The target was a GyrI-like small molecule binding domain-containing protein from Streptosporangiales. Its binding site combined a helical face, where small and aromatic side chains lay exposed, with neighbouring loops rich in charged residues.

Target sequence: MKQIHRDLYVATTTPRLIDVPDLPCLMLDGSGAPSGEPYLDAVAALYGVAYAVRAELKPVMTYSVAPLEGLWDGDPDDLSSMRWTALIPQPARVDAALVERAVETVRRKRPGTRLDGLRLGTMSEGRSAQILHKGPFAEEPATVKTLMEFITGQGLSLAGRHHEIYLSDFRRAAPEKLRTIIRYPVR

The starting design was a helical minibinder of 92 residues: GMTDKEIFEALIKELKSAIENKTESEIALFERLIMIGGALARNPEELKDLYPEYKEAAALFVEKSGDKEAAAKIRKMEPMSDILDALVLALV

The two are predicted to dock like this:
């Protein structure tokens, strides 16, 4: 994914507009806090299937599994109220039949994996505004404020969900090293 | 602060302890294994020295999950070989 859509993963602390193409994604919906078991289960399921897909495609293409992304709704001051779609973008070659085979491989190998509702869907965001957030997730409100001021200053309004792209894997060990793209579709 | 190598070395050690002591669910441990493995693969210049320790964590995970054959396969891999192949053996 990064090798094909590199511009989608390049962001700075200066907000900017970007055009997001329609992207096939592995998707799984749920609700509750990001620290809760339903979210952790969804992440494990998505990565399990993503790596099973990559293993099947290895003879015909080389790629890295894309960063985890999330679409979020709800009150950020009440994390238990959150509704979410966890997702991992896929190469264009990935189709529903391949994903079904990958799901069956994971189900057979890891029967406890919560795979219900995992699907290949299309994420369609189009014109969007985004910014890089550096540091702990708790500090995101200041970054979101900067992005909202940019959107308003451009004469635009929100046209979609709060979108996060998790560029770093240091969440538990080094919060200050976290890097997250925050994105909103705009109109 | 800590270097990236020091951070991931600590994360692998903590993961191995959690696997051995069963202090977390299998799904939570699997998520940690995936995230660490992906990070190691994305920065081999700095993190490749951790590959053998990560592969032992992956082997321990599948062994504790009841798949001794997969654990043996992981332990027989060349220590510095592609880290994601060990992750795939743990997964599929």
């Amino acid at each position: 994914m990064k090798q094909i859509h590199r511009d989608l993963y390049v962001a700075t602390t200066t907000p900017r507009l970007i055009d997001v193409p329609d992207l096939p994604c592995l998707m799984l919906d749920g609700s509750g806090a990001p620290s809760g078991e339903p979210y952790l289960d969804a992440v494990a399921a998505l990565y399990g299937v993503a790596y099973a897909v990559r293993a099947e495609l290895k003879p015909v293409m080389t790629y890295s599994v894309a960063p985890l992304e999330g679409l979020w709704d709800g009150d950020p001051d009440d994390l238990s109220s959150m509704r979410w779609t966890a997702l991992i973008p896929q190469p264009a070659r990935v189709d529903a039949a391949l994903v079904e085979r990958a799901v069956e491989t994971v189900r057979r190998k890891r029967p406890g994996t919560r795979l219900d509702g995992l699907r290949l869907g299309t994420m369609s965001e189009g014109r969007s505004a985004q910014i890089l957030h550096k540091g702990p997730f708790a500090e995101e409100p200041a970054t979101v404020k900067t992005l909202m001021e940019f959107i308003t200053g451009q004469g635009l309004s929100l046209a979609g969900r709060h979108h996060e792209i998790y560029l770093s894997d240091f969440r538990r060990a080094a919060p200050e090293k976290l890097r997250t793209i925050i994105r909103y579709p705009v109109r | 602060g800590m270097t990236d190598k020091e951070i991931f070395e600590a994360l692998i050690k903590e993961l191995k302890s959690a696997i051995e002591n069963k202090t977390e669910s299998e799904i939570a441990l699997f998520e940690r294994l995936i995230m660490i493995g992906g990070a190691l693969a994305r920065n081999p210049e700095e993190l490749k020295d951790l590959y053998p320790e990560y592969k032992e964590a992956a082997a321990l995970f599948v062994e504790k999950s009841g798949d001794k054959e997969a654990a043996a396969k992981i332990r027989k891999m060349e220590p510095m070989s592609d880290i994601l192949d060990a992750l795939v053996l743990a997964l599929v």

All structures and binding outcomes described here were computed rather than measured, so however plausible, they remain predictions.

At the start, the binder's second helix lay across target Val43, Ala44, Tyr47 and Tyr51 and reached Asp169. Its first helix met the target loop carrying Phe170 and Lys177, while its fifth helix touched target Tyr51, Lys58 and Arg110. Each step edited the baseline, meaning the best design up to that point, and was judged against it.

The first step paired R42E with D85L, and with these edits the binder was predicted to grip the target far worse. Binder Arg42 had formed a salt bridge with target Asp169, and binder Asp85 another with target Lys58. Glutamate would set acid against acid, and leucine cannot pair with a lysine's charge. The variant had no reliable bound arrangement, and either edit could have been responsible. Neither was kept.

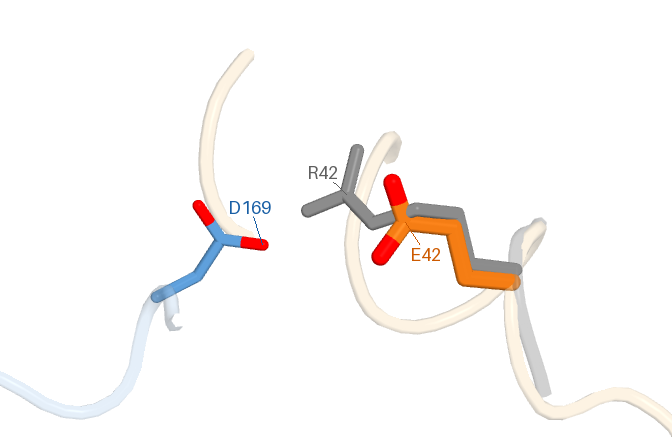
R42E near target Asp169, with the variant laid onto the earlier pose; the old side chain is gray, the new one orange and target residues blue. Here and below, any dashes link polar atoms that lie close in one sampled model; the text follows the consensus of the predictions, so the two can differ.

Next came F8E with L89F, and the binder was now expected to bind less readily. Binder Phe8, in the first helix, had rested against target Phe170, an aromatic pairing that glutamate would replace poorly. Binder Leu89, in the fifth helix, had only grazed target Lys109, and a rigid ring may have fitted awkwardly there. The variant could not be placed with confidence, the two effects could not be separated, and the baseline stood.

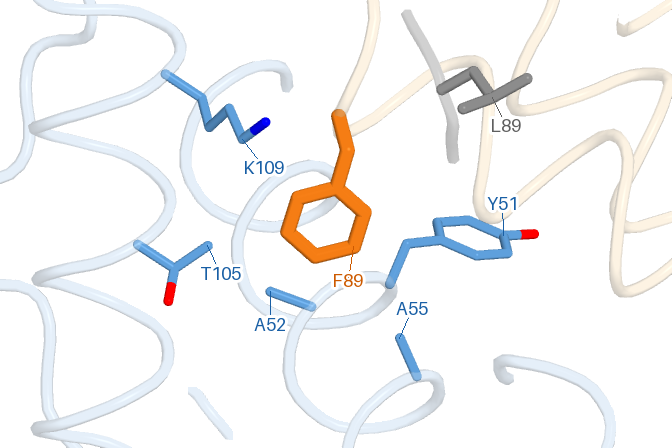
L89F with target Tyr51, Ala52, Ala55, Thr105 and Lys109.

When L89D alone went into the binder, predicted affinity fell. An aspartate near target Lys109 might have been expected to form a salt bridge, but no dependable pose emerged. The leucine's faint contact hardly explained the loss; perhaps it supported the binder's own helix, which aspartate, a poor helix former, would do less well. Leucine stayed.

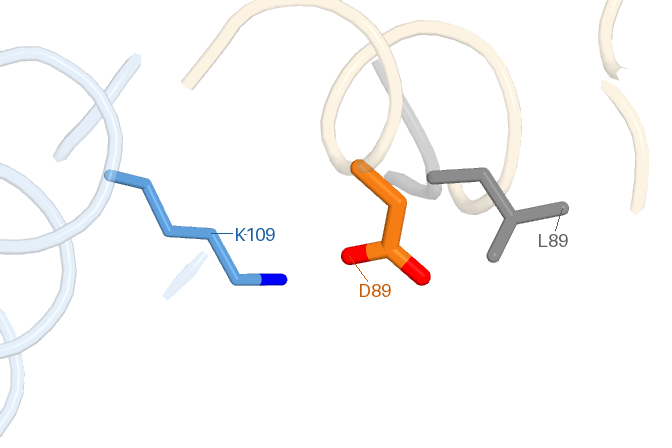
L89D beside target Lys109.

Between the baseline and the E31K variant, the better predicted binder was the baseline, by a wide margin. Binder Glu31, in the second helix, had lain against target Val43, whereas the lysine variant had no trustworthy pose. The target loop bordering this region carried Arg171 and Arg172, so repulsion of the new positive charge was one possible cause.

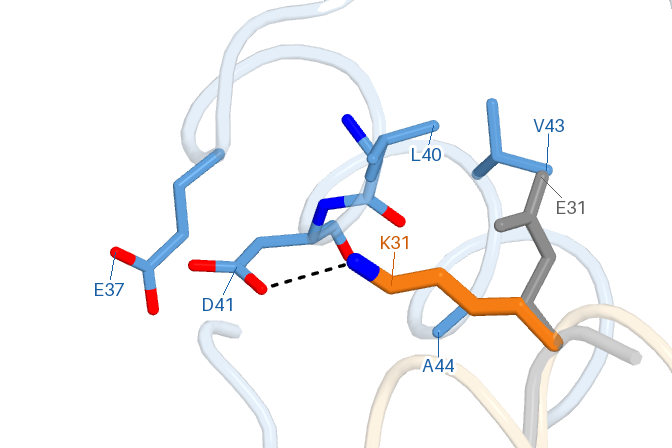
E31K among target Glu37, Leu40, Asp41, Val43 and Ala44.

With F30D, the binder was expected to bind far less tightly. Binder Phe30 had covered target Ala44, whose small side chain leaves room for a ring to approach the helix. Aspartate offers little nonpolar surface and is costly to strip of water, which probably explained why no convincing complex was found. The starting design remained the baseline.

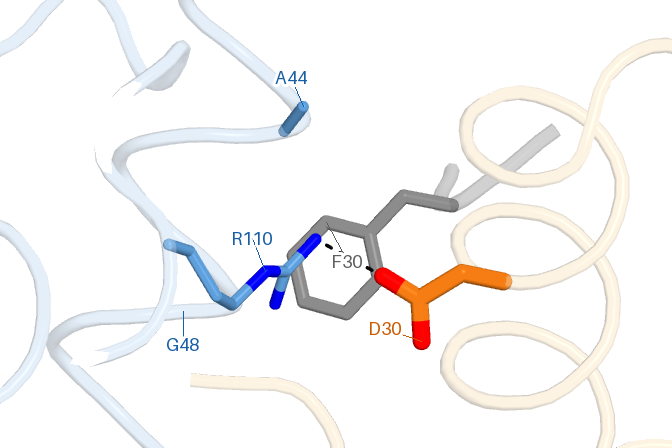
F30D with target Ala44, Gly48 and Arg110.

With I34M and A41D together, the binder was modelled to grip the target better. Binder Met34 lay against target Tyr47 and Tyr51 as the isoleucine had, though its flexible chain may have followed the rings more closely. Binder Ala41 had lacked a lasting partner, but Asp41 formed a salt bridge with target Arg54 and a hydrogen bond to target Ser64. Elsewhere, binder Phe30 reached target Gly48, binder Arg42 met target Pro67, and binder Ser81 gained a backbone hydrogen bond to target Arg54. The new polar contacts offered an appealing explanation, but neither edit was tried alone. Both entered the baseline.

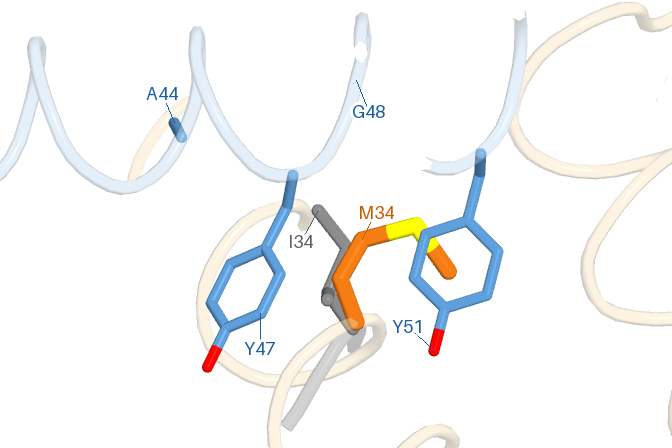
I34M with target Ala44, Tyr47, Gly48 and Tyr51.

The following step introduced E31W, and the binder was predicted to bind less readily. In the updated baseline, binder Glu31 touched target Val43 and Ala44 and formed a salt bridge with Arg171. Tryptophan kept those neighbours but could only lean against the arginine. Its bulk apparently did not make up for the lost charge pair, and the edit was dropped.

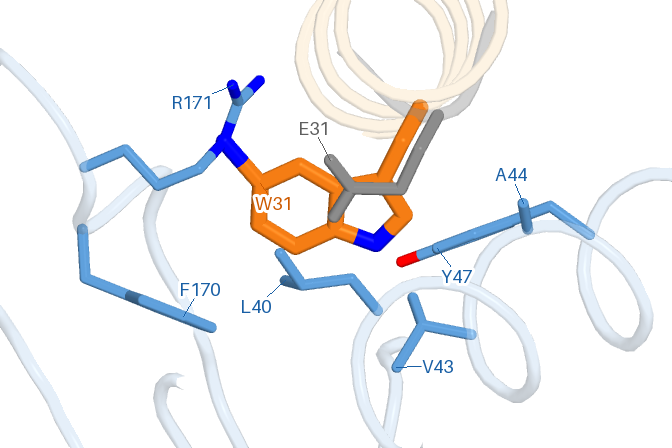
E31W with target Leu40, Val43, Ala44, Tyr47, Phe170 and Arg171.

When R42S was put into the binder, computed affinity fell steeply. Binder Arg42 had by now settled against target Pro67, with a hydrogen bond to the backbone of target Val65. Serine was probably too short to do either job, and the variant had no well-defined pose. Along with the earlier variant containing R42E, this suggested that the arginine's reach and hydrogen-bond donors mattered. Arginine was retained.

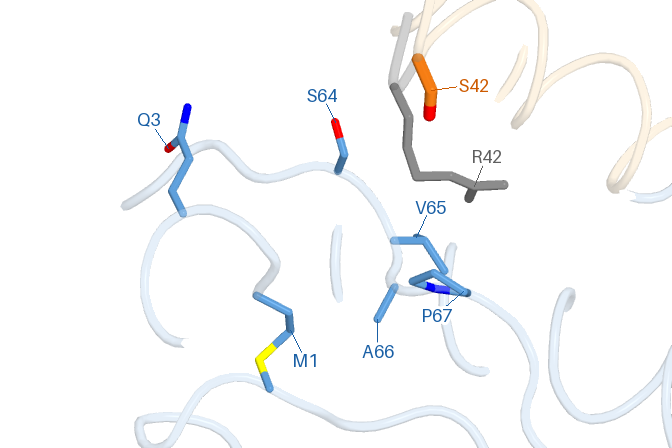
R42S with target Met1, Gln3 and the stretch from Ser64 to Pro67.

Of the baseline and the L91Y variant, the stronger predicted binder was the variant, by far. Binder Leu91, at the end of the fifth helix, had only brushed target Lys109. Tyr91 lay against target Arg110 and made a backbone hydrogen bond to it; an aromatic ring gives an arginine a broad, flat surface to rest on. The whole binder also shifted, bringing its Met2, Ala10 and Leu11 onto target Lys177, while its Phe8 left target Phe170 and its Phe30 left target Gly48 and Arg110. Some of the gain may therefore have come from the new seating. L91Y was carried forward.

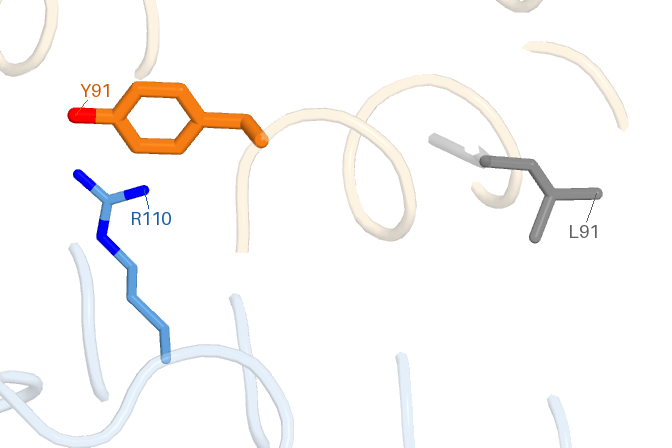
L91Y beside target Arg110, with the old binder laid onto the new pose.

With E24K, the binder was expected to hold the target less tightly. Binder Glu24, in a loop, had formed a salt bridge with target Arg172. Lysine found no stable partner and was presumably repelled by the arginine. Binder Ile27 and Phe30 gained contacts on the target helix, but binder Leu11 lost target Ala173 and binder Glu31 lost target Ala44. The edit was set aside.

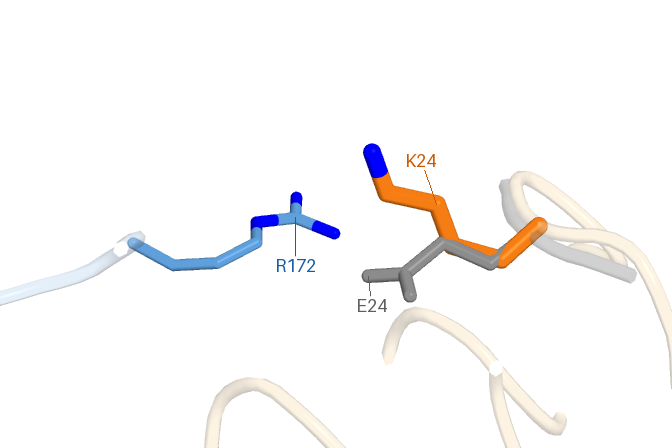
E24K beside target Arg172.

With D82Q, the modelled grip on the target was about the same. Binder Asp82, in the fifth helix, had formed a salt bridge with target Lys58, and glutamine made no persistent contact. That bridge seemed to be worth little, as is often true where water competes for the charges. The baseline was unchanged.

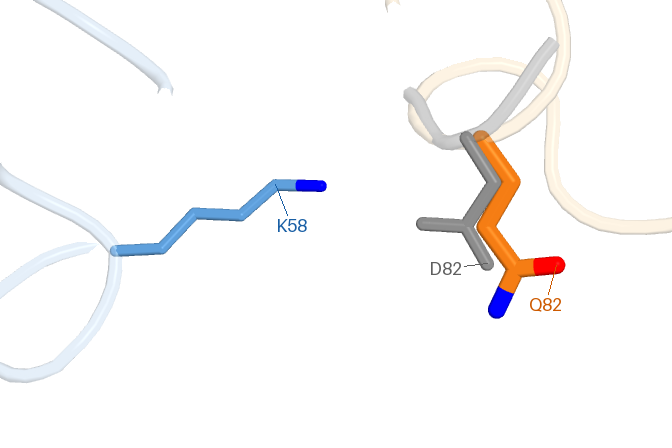
D82Q beside target Lys58.

Then came E31V, and the binder was predicted to bind more readily. Binder Glu31 had touched target Leu40, Val43 and Ala44, with a hydrogen bond to the Ala44 backbone and a salt bridge to Arg171. Valine gave up the polar bonds and nestled against target Val43, Ala44 and Phe170. Binder Ile27, Phe30 and Met35 gained target Asp41, Ala44 and Leu68 respectively, although binder Leu11 lost target Ala173 and Phe30 lost target Tyr47. This largely nonpolar spot appeared to suit a compact hydrophobic side chain. On that reading, glutamate had partly paid for its burial with polar bonds, lysine had carried an unsuitable charge, and tryptophan had been too large. E31V joined the baseline.

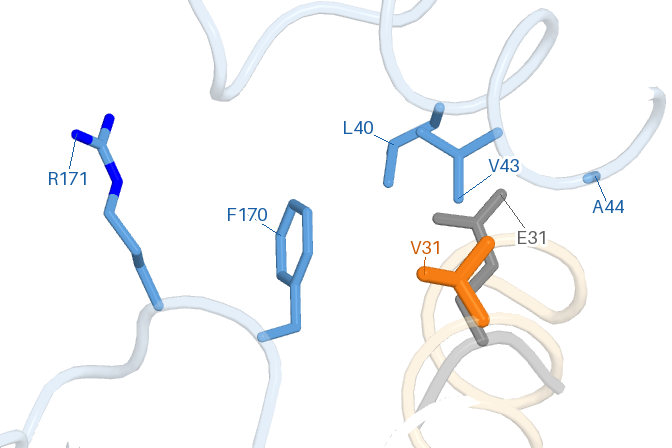
E31V with target Leu40, Val43, Ala44, Phe170 and Arg171.

When V31P and M35S went in together, predicted affinity dropped. Binder Pro31 kept target Val43 and Phe170 but lost Ala44, and proline tends to distort a helix. Binder Met35 had spread across target Tyr47, Leu68, Tyr166, Asp169 and Phe170, whereas serine made only a hydrogen bond to the backbone of target Ser168. Binder Ile27 and Tyr91 also lost packing, while Phe30 and Val92 gained some. Helix strain, the space left by methionine, or both could have accounted for the result, and neither edit was kept.

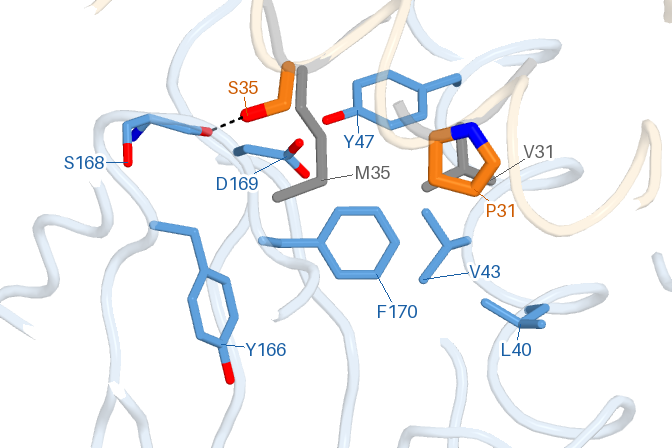
V31P and M35S with target Leu40, Val43, Tyr47, Tyr166, Ser168, Asp169 and Phe170.

Between the baseline and the Y91F variant, neither was clearly the better predicted binder. Binder Phe91 preserved both the packing against target Arg110 and the backbone hydrogen bond, suggesting that the ring mattered and the hydroxyl was dispensable. Binder Ile27 slipped off target Asp41 and Ala44 at no evident cost. Tyrosine remained in the baseline.

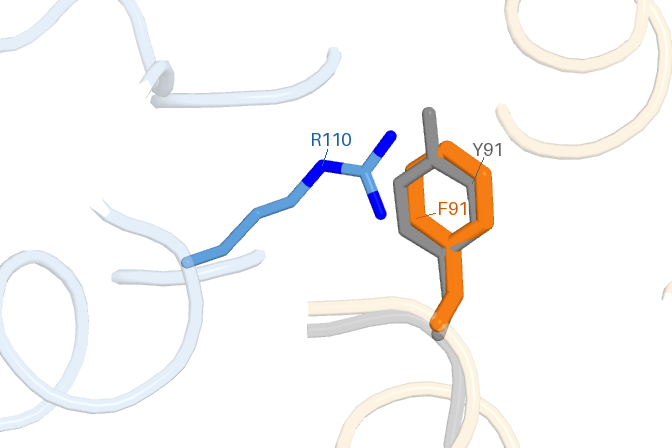
Y91F beside target Arg110.

With D82E, the binder was expected to bind about as tightly. Glutamate kept the charge of binder Asp82, but the longer side chain did not sustain the salt bridge to target Lys58. As with glutamine, losing that bridge made little difference, and the edit was not adopted.

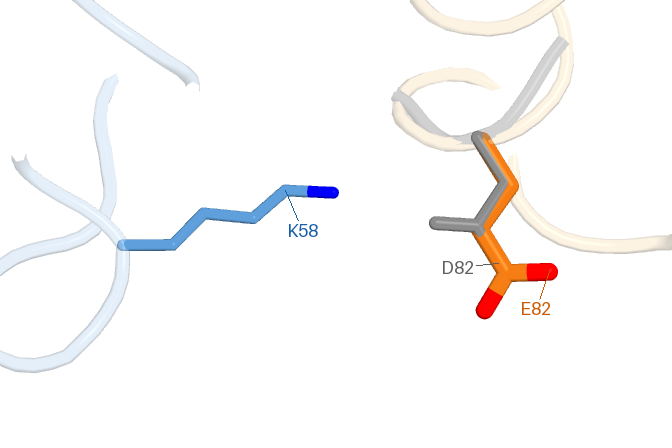
D82E beside target Lys58.

The best design overall carried E31V, I34M, A41D and L91Y. Its interface was modelled with confidence, and it was predicted to bind far better than the start.

Final sequence: GMTDKEIFEALIKELKSAIENKTESEIALFVRLMMIGGALDRNPEELKDLYPEYKEAAALFVEKSGDKEAAAKIRKMEPMSDILDALVLAYV

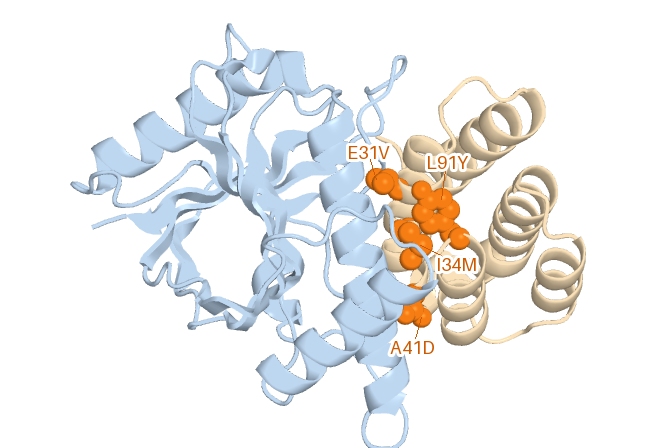
The whole final complex, with the target pale blue, the binder pale orange and the side chains that differ from the start as orange spheres.

Taken together, the predictions favored a binder with a nonpolar centre on its second helix: Phe30 over target Ala44, a compact Val31 against target Val43 and Phe170, Met34 on target Tyr47 and Tyr51, and a long Met35 reaching target Leu68 and Tyr166. Around that centre they favored matched polar groups, with binder Asp41 facing target Arg54 and Ser64, binder Arg42 along the target loop at Val65 and Pro67, and glutamate over lysine at binder position 24. The evidence for positions 34, 35 and 41 came only from paired edits. At binder position 91, either tyrosine or phenylalanine served against target Arg110, while position 82 tolerated losing its salt bridge. The predictions argued against aspartate at binder positions 30 and 89, lysine or a bulky ring at 31, and shortening Arg42, and less certainly against reversing that arginine's charge or placing proline in the second helix.